# Side-chain swaps in a minibinder against a Eubacteriales AAA family ATPase

The starting design was a 69-residue minibinder that laid two helices against an AAA family ATPase from Eubacteriales.

Target sequence (possibly a single domain): MGTGRIVLISGPCGSGKTTVSRMLAESGDSPLAVHIHTDDFYQYIRRGYIPPWREDSGDQNETVVRAAAACGEQYALGEYEVYVDGVVGPWFLGPWKRLTEKGLDLRYVVLRPGLEATVDRAMGRDQQEESPLKEENVRQMWEMFSSLGGYEAFALDTTEQTAAESARLIRERIRAGLHGMDGRC

Starting design: SEERKELEEDLEFLIYFLRIALIPLAWLREEVAEAGHETESDRKQIEKLRKNIVSLIKKIIKVKEKLAQ

The two are predicted to dock like this:
């Protein structure tokens, strides 16, 4: 009779958002859950791809975010629990917040370990990753997430947590009714 | 050269980070304006974002100077 909940798990590179999202999607009370890695939506562009950091990538980036939000919407309408990673800070929440206007339950979480912990985790991951991230780029991404305005209450300091501990904390907070996105505008 | 290629890549990412760093600053200023009041926390967050932007501009200038040599 209802819809599934959408949980957006964001944070800088090195925050563990993809691992935590996968863990949440692979466990829990509902028999139906999906994990959406939003960066995967760029892979479907076979002609006209623009690297997302290019000045002329804005229309593409907006299209990709809208596609990911539409995907999440459809699974939620099918009563799946939806765990989404790769969402950026509050300034990019527009397409997702519009889903609350349709009555969907949207939760927002920012994983924000301390700066040095984030850098350490990302540098280990980057030795294994396809993207050539430099330490300075990781520091800059962290700084963008350091000032969330009215959304500071949505950030979790996961400096001393494993991914599993972070996933447990998120599940507990969501079950307690926290992290809700009340949906207008 | 290899050094020039690395500097050009550095410049591209610095310009990218500058462009996207302006977004949270503009967003936070709008949030403060809608609230009608700037708290001490708001002042600190805005100052931190401004300092990061100034730092990025300084780094961009340095890389451009090296590329001009």

Binder helix 1 made most of the contacts, running from the target's Lys134 and Trp53, past Met144, to the loops carrying Trp91 and Tyr151. Helix 2 lay alongside, against the target's Glu136, Gln140 and Ser147.

All structures and outcomes here were computed, and none was confirmed by experiment. Each design was one swap away from "the template", meaning the best design up to that point.

## Y16F

Binder Tyr16, in helix 1, rested against the target's Trp53. Predicted binding by the Y16F variant surpassed that of the starting design, so it became the template. Phe16 kept the Trp53 contact, which suggests that the ring did the useful work and the hydroxyl was dispensable.

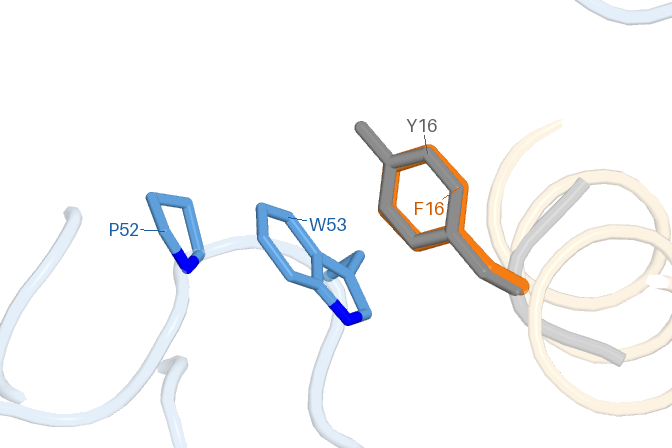
Y16F beside target Pro52 and Trp53, with the old side chain in gray, the new one in orange and target residues in blue. The close-ups each come from a single predicted structure, whose polar contacts are dashed; only those that persist from model to model count as bonds in the text.

## N52E

In helix 2, Asn52 hydrogen-bonded to the target's Gln140 and leaned on its Glu143. Against N52E, the template was predicted to be the better binder by far. The variant could not be placed reliably on the target. A negative charge next to Glu143 was a likely problem, as was losing the amide's hydrogen-bond donor.

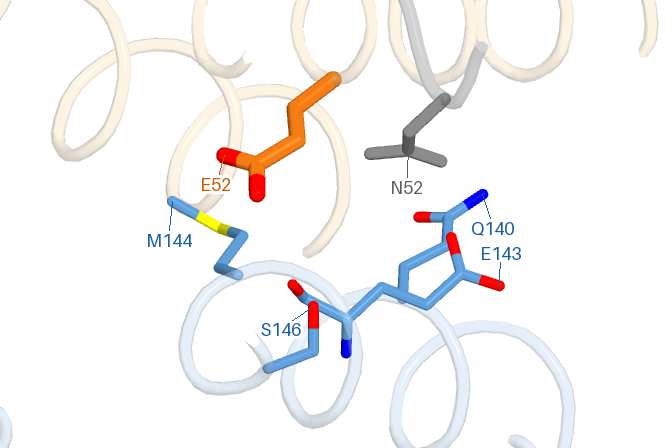
N52E with target Gln140, Glu143, Met144 and Ser146.

## K59V

Binder Lys59 lay against the target's Glu136 and formed a salt bridge with it. The helix 2 swap K59V sharply weakened predicted binding, and the binding mode became uncertain. Valine cannot pair with a carboxylate and suits a helix less well than lysine, so either effect may have contributed.

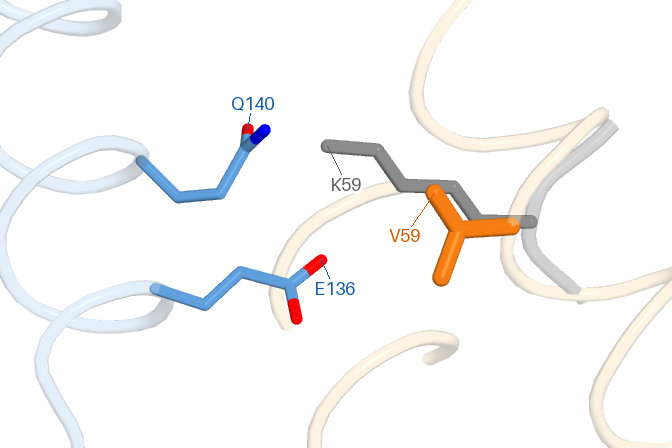
K59V overlaid on the template's pose, with target Glu136 and Gln140.

## E31D

Glu31, late in helix 1, only grazed the target's Gly150 and Tyr151. Modelled binding by the E31D variant trailed far behind that of the template, and no dependable pose emerged. Such light contacts do not explain so large a drop, though aspartate's shorter reach and poorer helix propensity are possible causes.

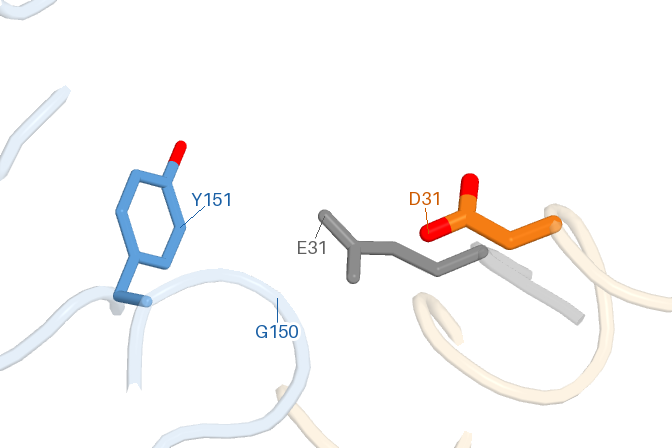
E31D near target Gly150 and Tyr151.

## E6D

At the other end of helix 1, Glu6 made marginal contact with the target's Lys134. With E6D, the design was expected to match the template as a binder, and the swap was not kept. Asp6 brushed the same lysine, so side-chain length apparently mattered little at this edge.

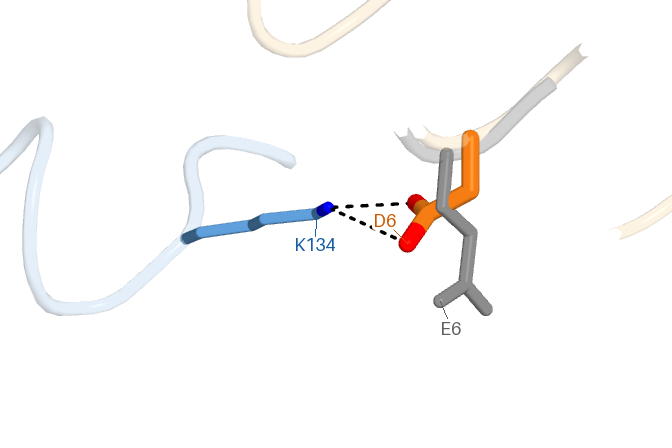
E6D next to target Lys134.

## F17Q

Binder Phe17 covered Asn137, Gln140 and Met141 on a target helix. The aromatic-to-polar swap F17Q greatly weakened computed binding and left no trustworthy placement. Although two of those partners are polar, their side-chain carbons and the methionine offer a surface for a ring, which glutamine probably could not cover.

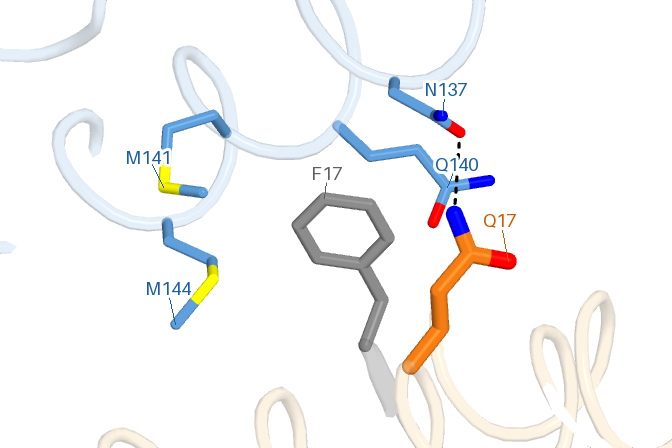
F17Q with target Asn137, Gln140, Met141 and Met144.

## F13A

Phe13, one turn earlier in the binder, touched the target's Trp53 and Asn137. Predicted binding by the F13A variant fell short of the template's.

Ala13 met the target's Leu133 instead, and binder Phe17 picked up target Glu136. Meanwhile, the binder lost Asp10's salt bridge to Lys134, Glu12's packing against Trp53 and Ile23's contact with Phe92. Removing the bulk seems to have shifted how the whole helix sat.

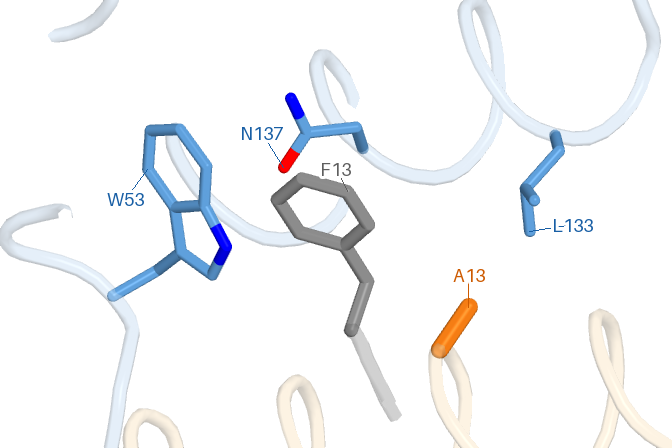
F13A among target Trp53, Leu133 and Asn137.

## W27F

Binder Trp27 spanned two target loops, touching Pro90 and Trp91 in one and Leu148, Gly149 and Tyr151 in the other. After W27F, the template remained the better predicted binder. Phe27 held on to Pro90, Trp91 and Tyr151 but lost Leu148 and Gly149, presumably because a single ring lacks the indole's reach.

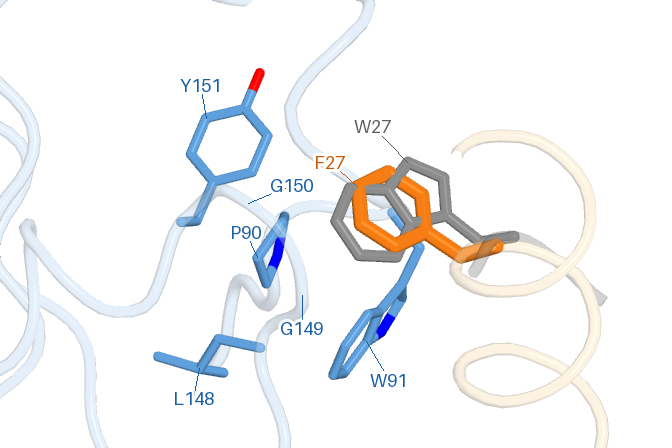
W27F with target Pro90, Trp91 and the Leu148 to Tyr151 loop.

## L56N

Leu56, in helix 2, sat against the target's Gln140. The polar swap L56N weakened modelled binding severely, and the variant had no reliable docked position. Leucine may have helped enclose Gln140, which binder Phe17 and Asn52 also contacted. Asparagine offers less nonpolar surface and is also a poorer helix former.

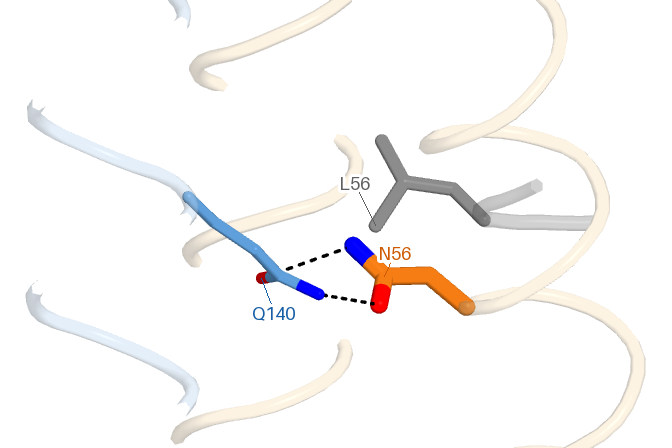
L56N beside target Gln140.

## F13D

This design put aspartate where binder Phe13 met the target's Trp53 and Asn137. Computed binding by the F13D variant lagged far behind the template's, with a pose too uncertain to read. Like alanine, aspartate removed bulk, and it probably added the cost of partly burying a charge beside an indole.

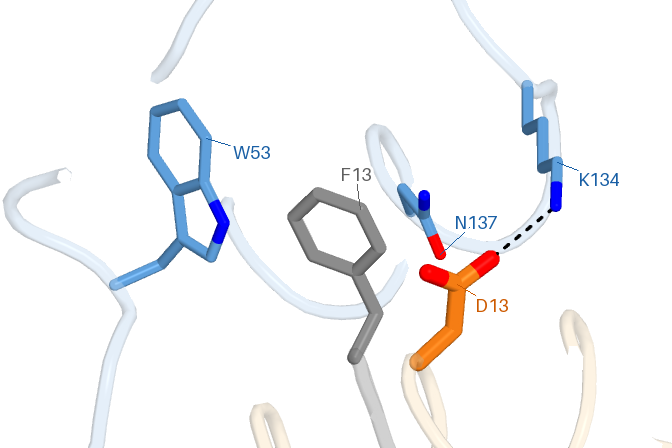
F13D with target Trp53, Lys134 and Asn137.

## L49V

Binder Leu49, in helix 2, pressed against the target's Ser147. With L49V, the design was predicted to outperform the template as a binder, and the swap was carried forward alongside Y16F.

Val49 only skimmed Ser147, but salt bridges appeared elsewhere, from binder Glu6 to target Lys134 and from binder Glu31 to target Arg184. The smaller side chain may have let the binder settle differently, since the local contact alone does not explain the gain.

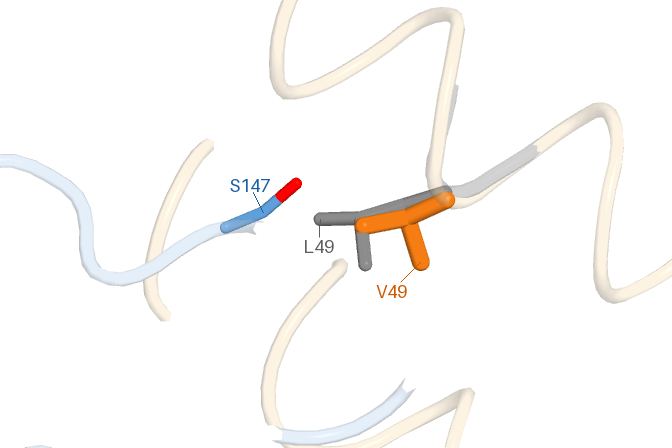
L49V next to target Ser147.

## F13I

In the updated template, Phe13 still lay against the target's Trp53 and Asn137. The aliphatic swap F13I left predicted binding about where it was and was not adopted. Ile13 touched Trp53 but not Asn137, and binder Glu31 lost its bridge to target Arg184. A sizeable hydrophobic group against Trp53 appeared to be enough.

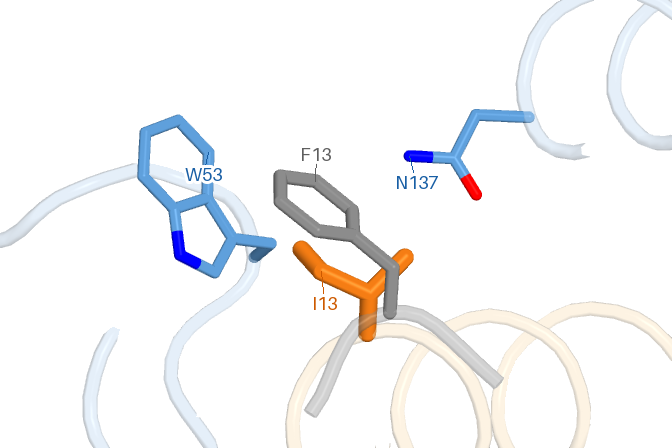
F13I with target Trp53 and Asn137.

## P24Q

Pro24 sat within binder helix 1, against the target's Trp91. Predicted binding by the P24Q variant far surpassed that of the template, and this design took its place.

Gln24 kept the Trp91 contact and hydrogen-bonded to the target backbone at Met144 and Ser147. Binder Ile20 also reached target Phe92, although binder Glu12 stopped packing against Trp53 and binder Lys59 lost its bridge to Glu136. The new hydrogen bonds probably anchored the middle of the interface. Removing a proline may also have relaxed the helix, and this swap could not separate the two effects.

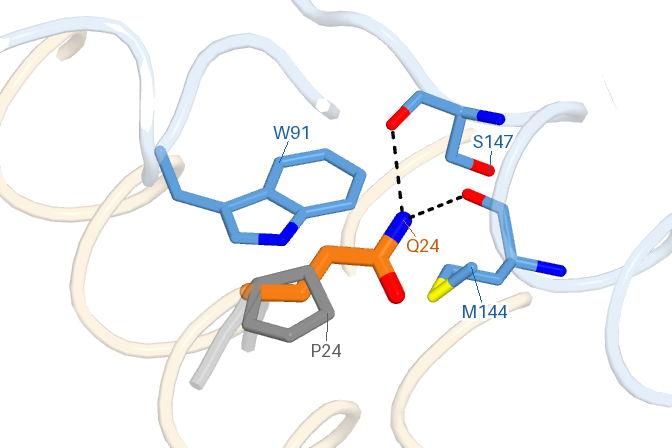
P24Q among target Trp91, Met144 and Ser147.

## F16Y

This swap returned the hydroxyl to binder Phe16, which rested on the target's Trp53. With F16Y, the design was expected to bind about as well as the template, so Phe16 stayed. Tyr16 made the same contact. Phenylalanine's earlier advantage may therefore have depended on the rest of the sequence, which now included Val49 and Gln24.

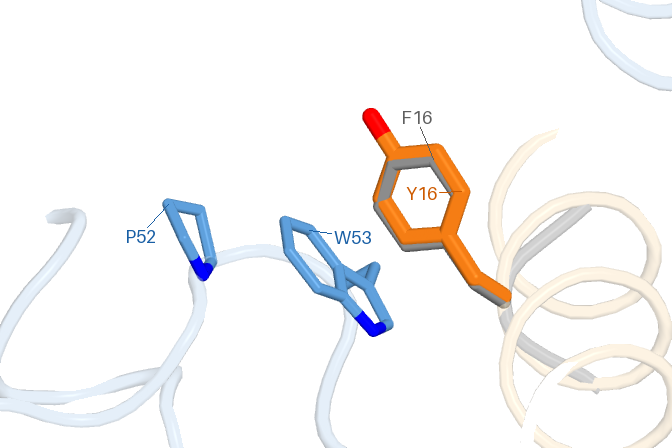
F16Y beside target Pro52 and Trp53.

## F13M

By now, binder Phe13 touched the target's Leu133 as well as Trp53 and Asn137. The more flexible F13M left computed binding essentially unchanged and was set aside. Met13 kept Trp53 and Asn137, while binder Arg19 gained a hydrogen bond to the backbone of target Arg54. Again, nonpolar bulk seemed to matter more than aromaticity.

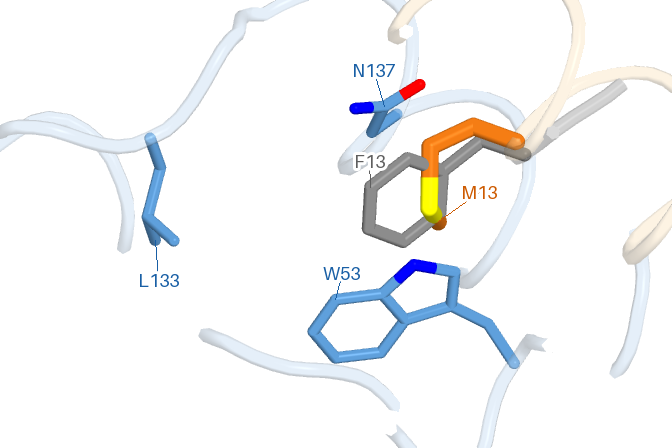
F13M with target Trp53, Leu133 and Asn137.

## W27L

Binder Trp27 still linked the target's Pro90 and Trp91 with Leu148, Gly149 and Tyr151. Modelled binding by the W27L variant trailed the template's. Leu27 reached only Pro90 and Trp91. Nearby, binder Ile20 gained target Trp91 and binder Ile23 lost target Phe92. As with phenylalanine, the likely cost was reduced coverage of the second loop.

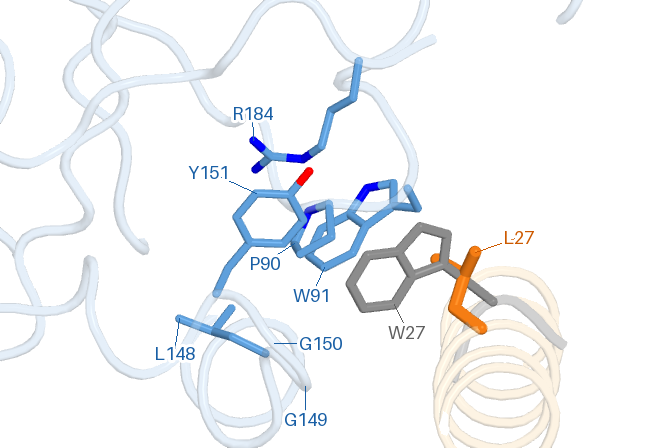
W27L with target Pro90, Trp91, Leu148 to Tyr151, and Arg184.

## I20M

Ile20, in helix 1, nestled against the target's Phe92 and Met144. With I20M, the design was predicted to roughly equal the template as a binder, and isoleucine was retained. Met20 had the same partners, suggesting that this greasy patch accepted either a branched or a straight chain.

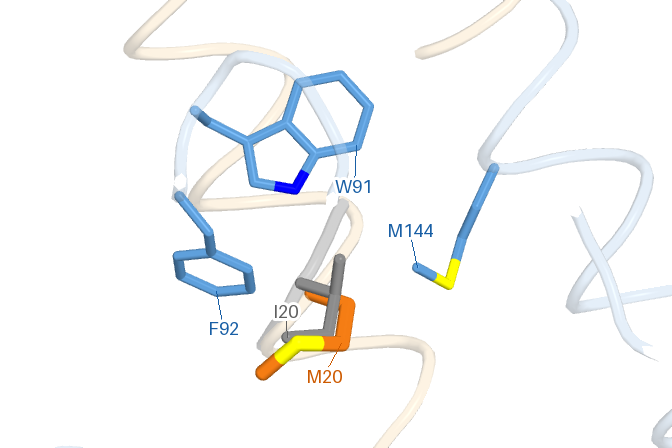
I20M near target Trp91, Phe92 and Met144.

## F13W

Here tryptophan replaced binder Phe13 against the target's Trp53, Leu133 and Asn137. The bulkier F13W made no clear difference to predicted binding, so the template stood. Trp13 touched the same residues, and the site seemed to have room for a larger ring without rewarding it.

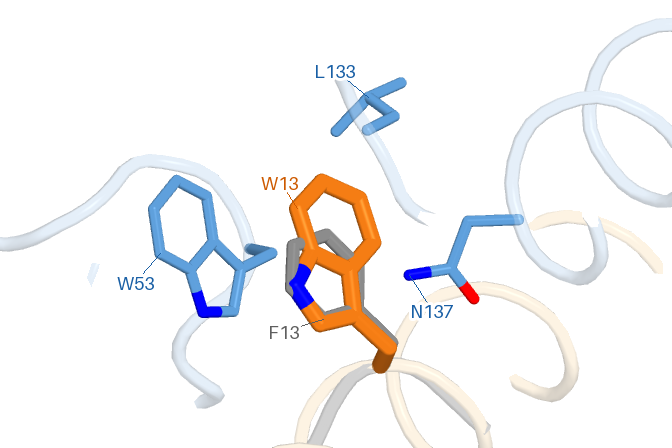
F13W among target Trp53, Leu133 and Asn137.

## The best design: Y16F, P24Q and L49V

The top-ranked design carried these three swaps and was predicted to bind far better than the start, with P24Q giving the largest step.

Final sequence: SEERKELEEDLEFLIFFLRIALIQLAWLREEVAEAGHETESDRKQIEKVRKNIVSLIKKIIKVKEKLAQ

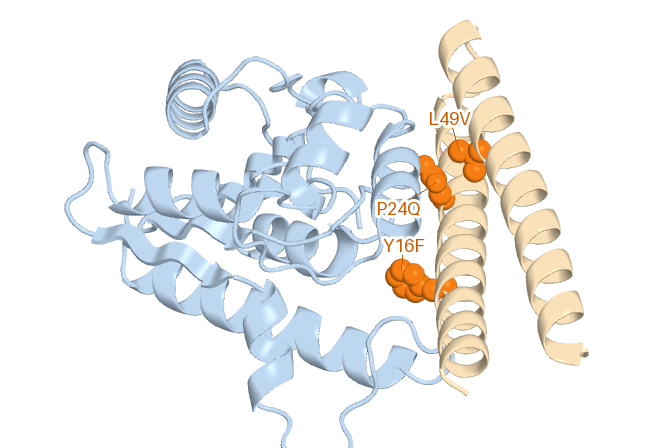
The whole final complex, with the target in pale blue, the binder in pale orange and the side chains changed by Y16F, P24Q and L49V as orange spheres.

## What this target wants from a binder

The predictions favored a hydrophobic stripe along binder helix 1. Position 13 needed nonpolar bulk against the target's Trp53, with Phe, Ile, Met and Trp performing similarly. Position 16 took Phe or Tyr in the final background, and position 20 took Ile or Met. Phe17 was worth keeping against the target helix, and Trp27 spanned the target loops better than either smaller replacement.

Within that stripe, the predictions strongly preferred glutamine to proline at position 24, where it could hydrogen-bond to the target backbone. Acidic binder residues flanked the stripe, with Glu6 and Asp10 pairing with target Lys134 and Glu31 with target Arg184. On helix 2, the favored choices were Asn52 and Leu56 against target Gln140, and valine over leucine at position 49.

The predictions argued against shrinking binder position 13 to alanine or making it acidic, trimming Trp27, putting polar amides at 17 or 56, placing glutamate at 52, and shortening Glu31 to aspartate. Valine at 59 was also strongly disfavored, even though the best design did without that lysine's salt bridge.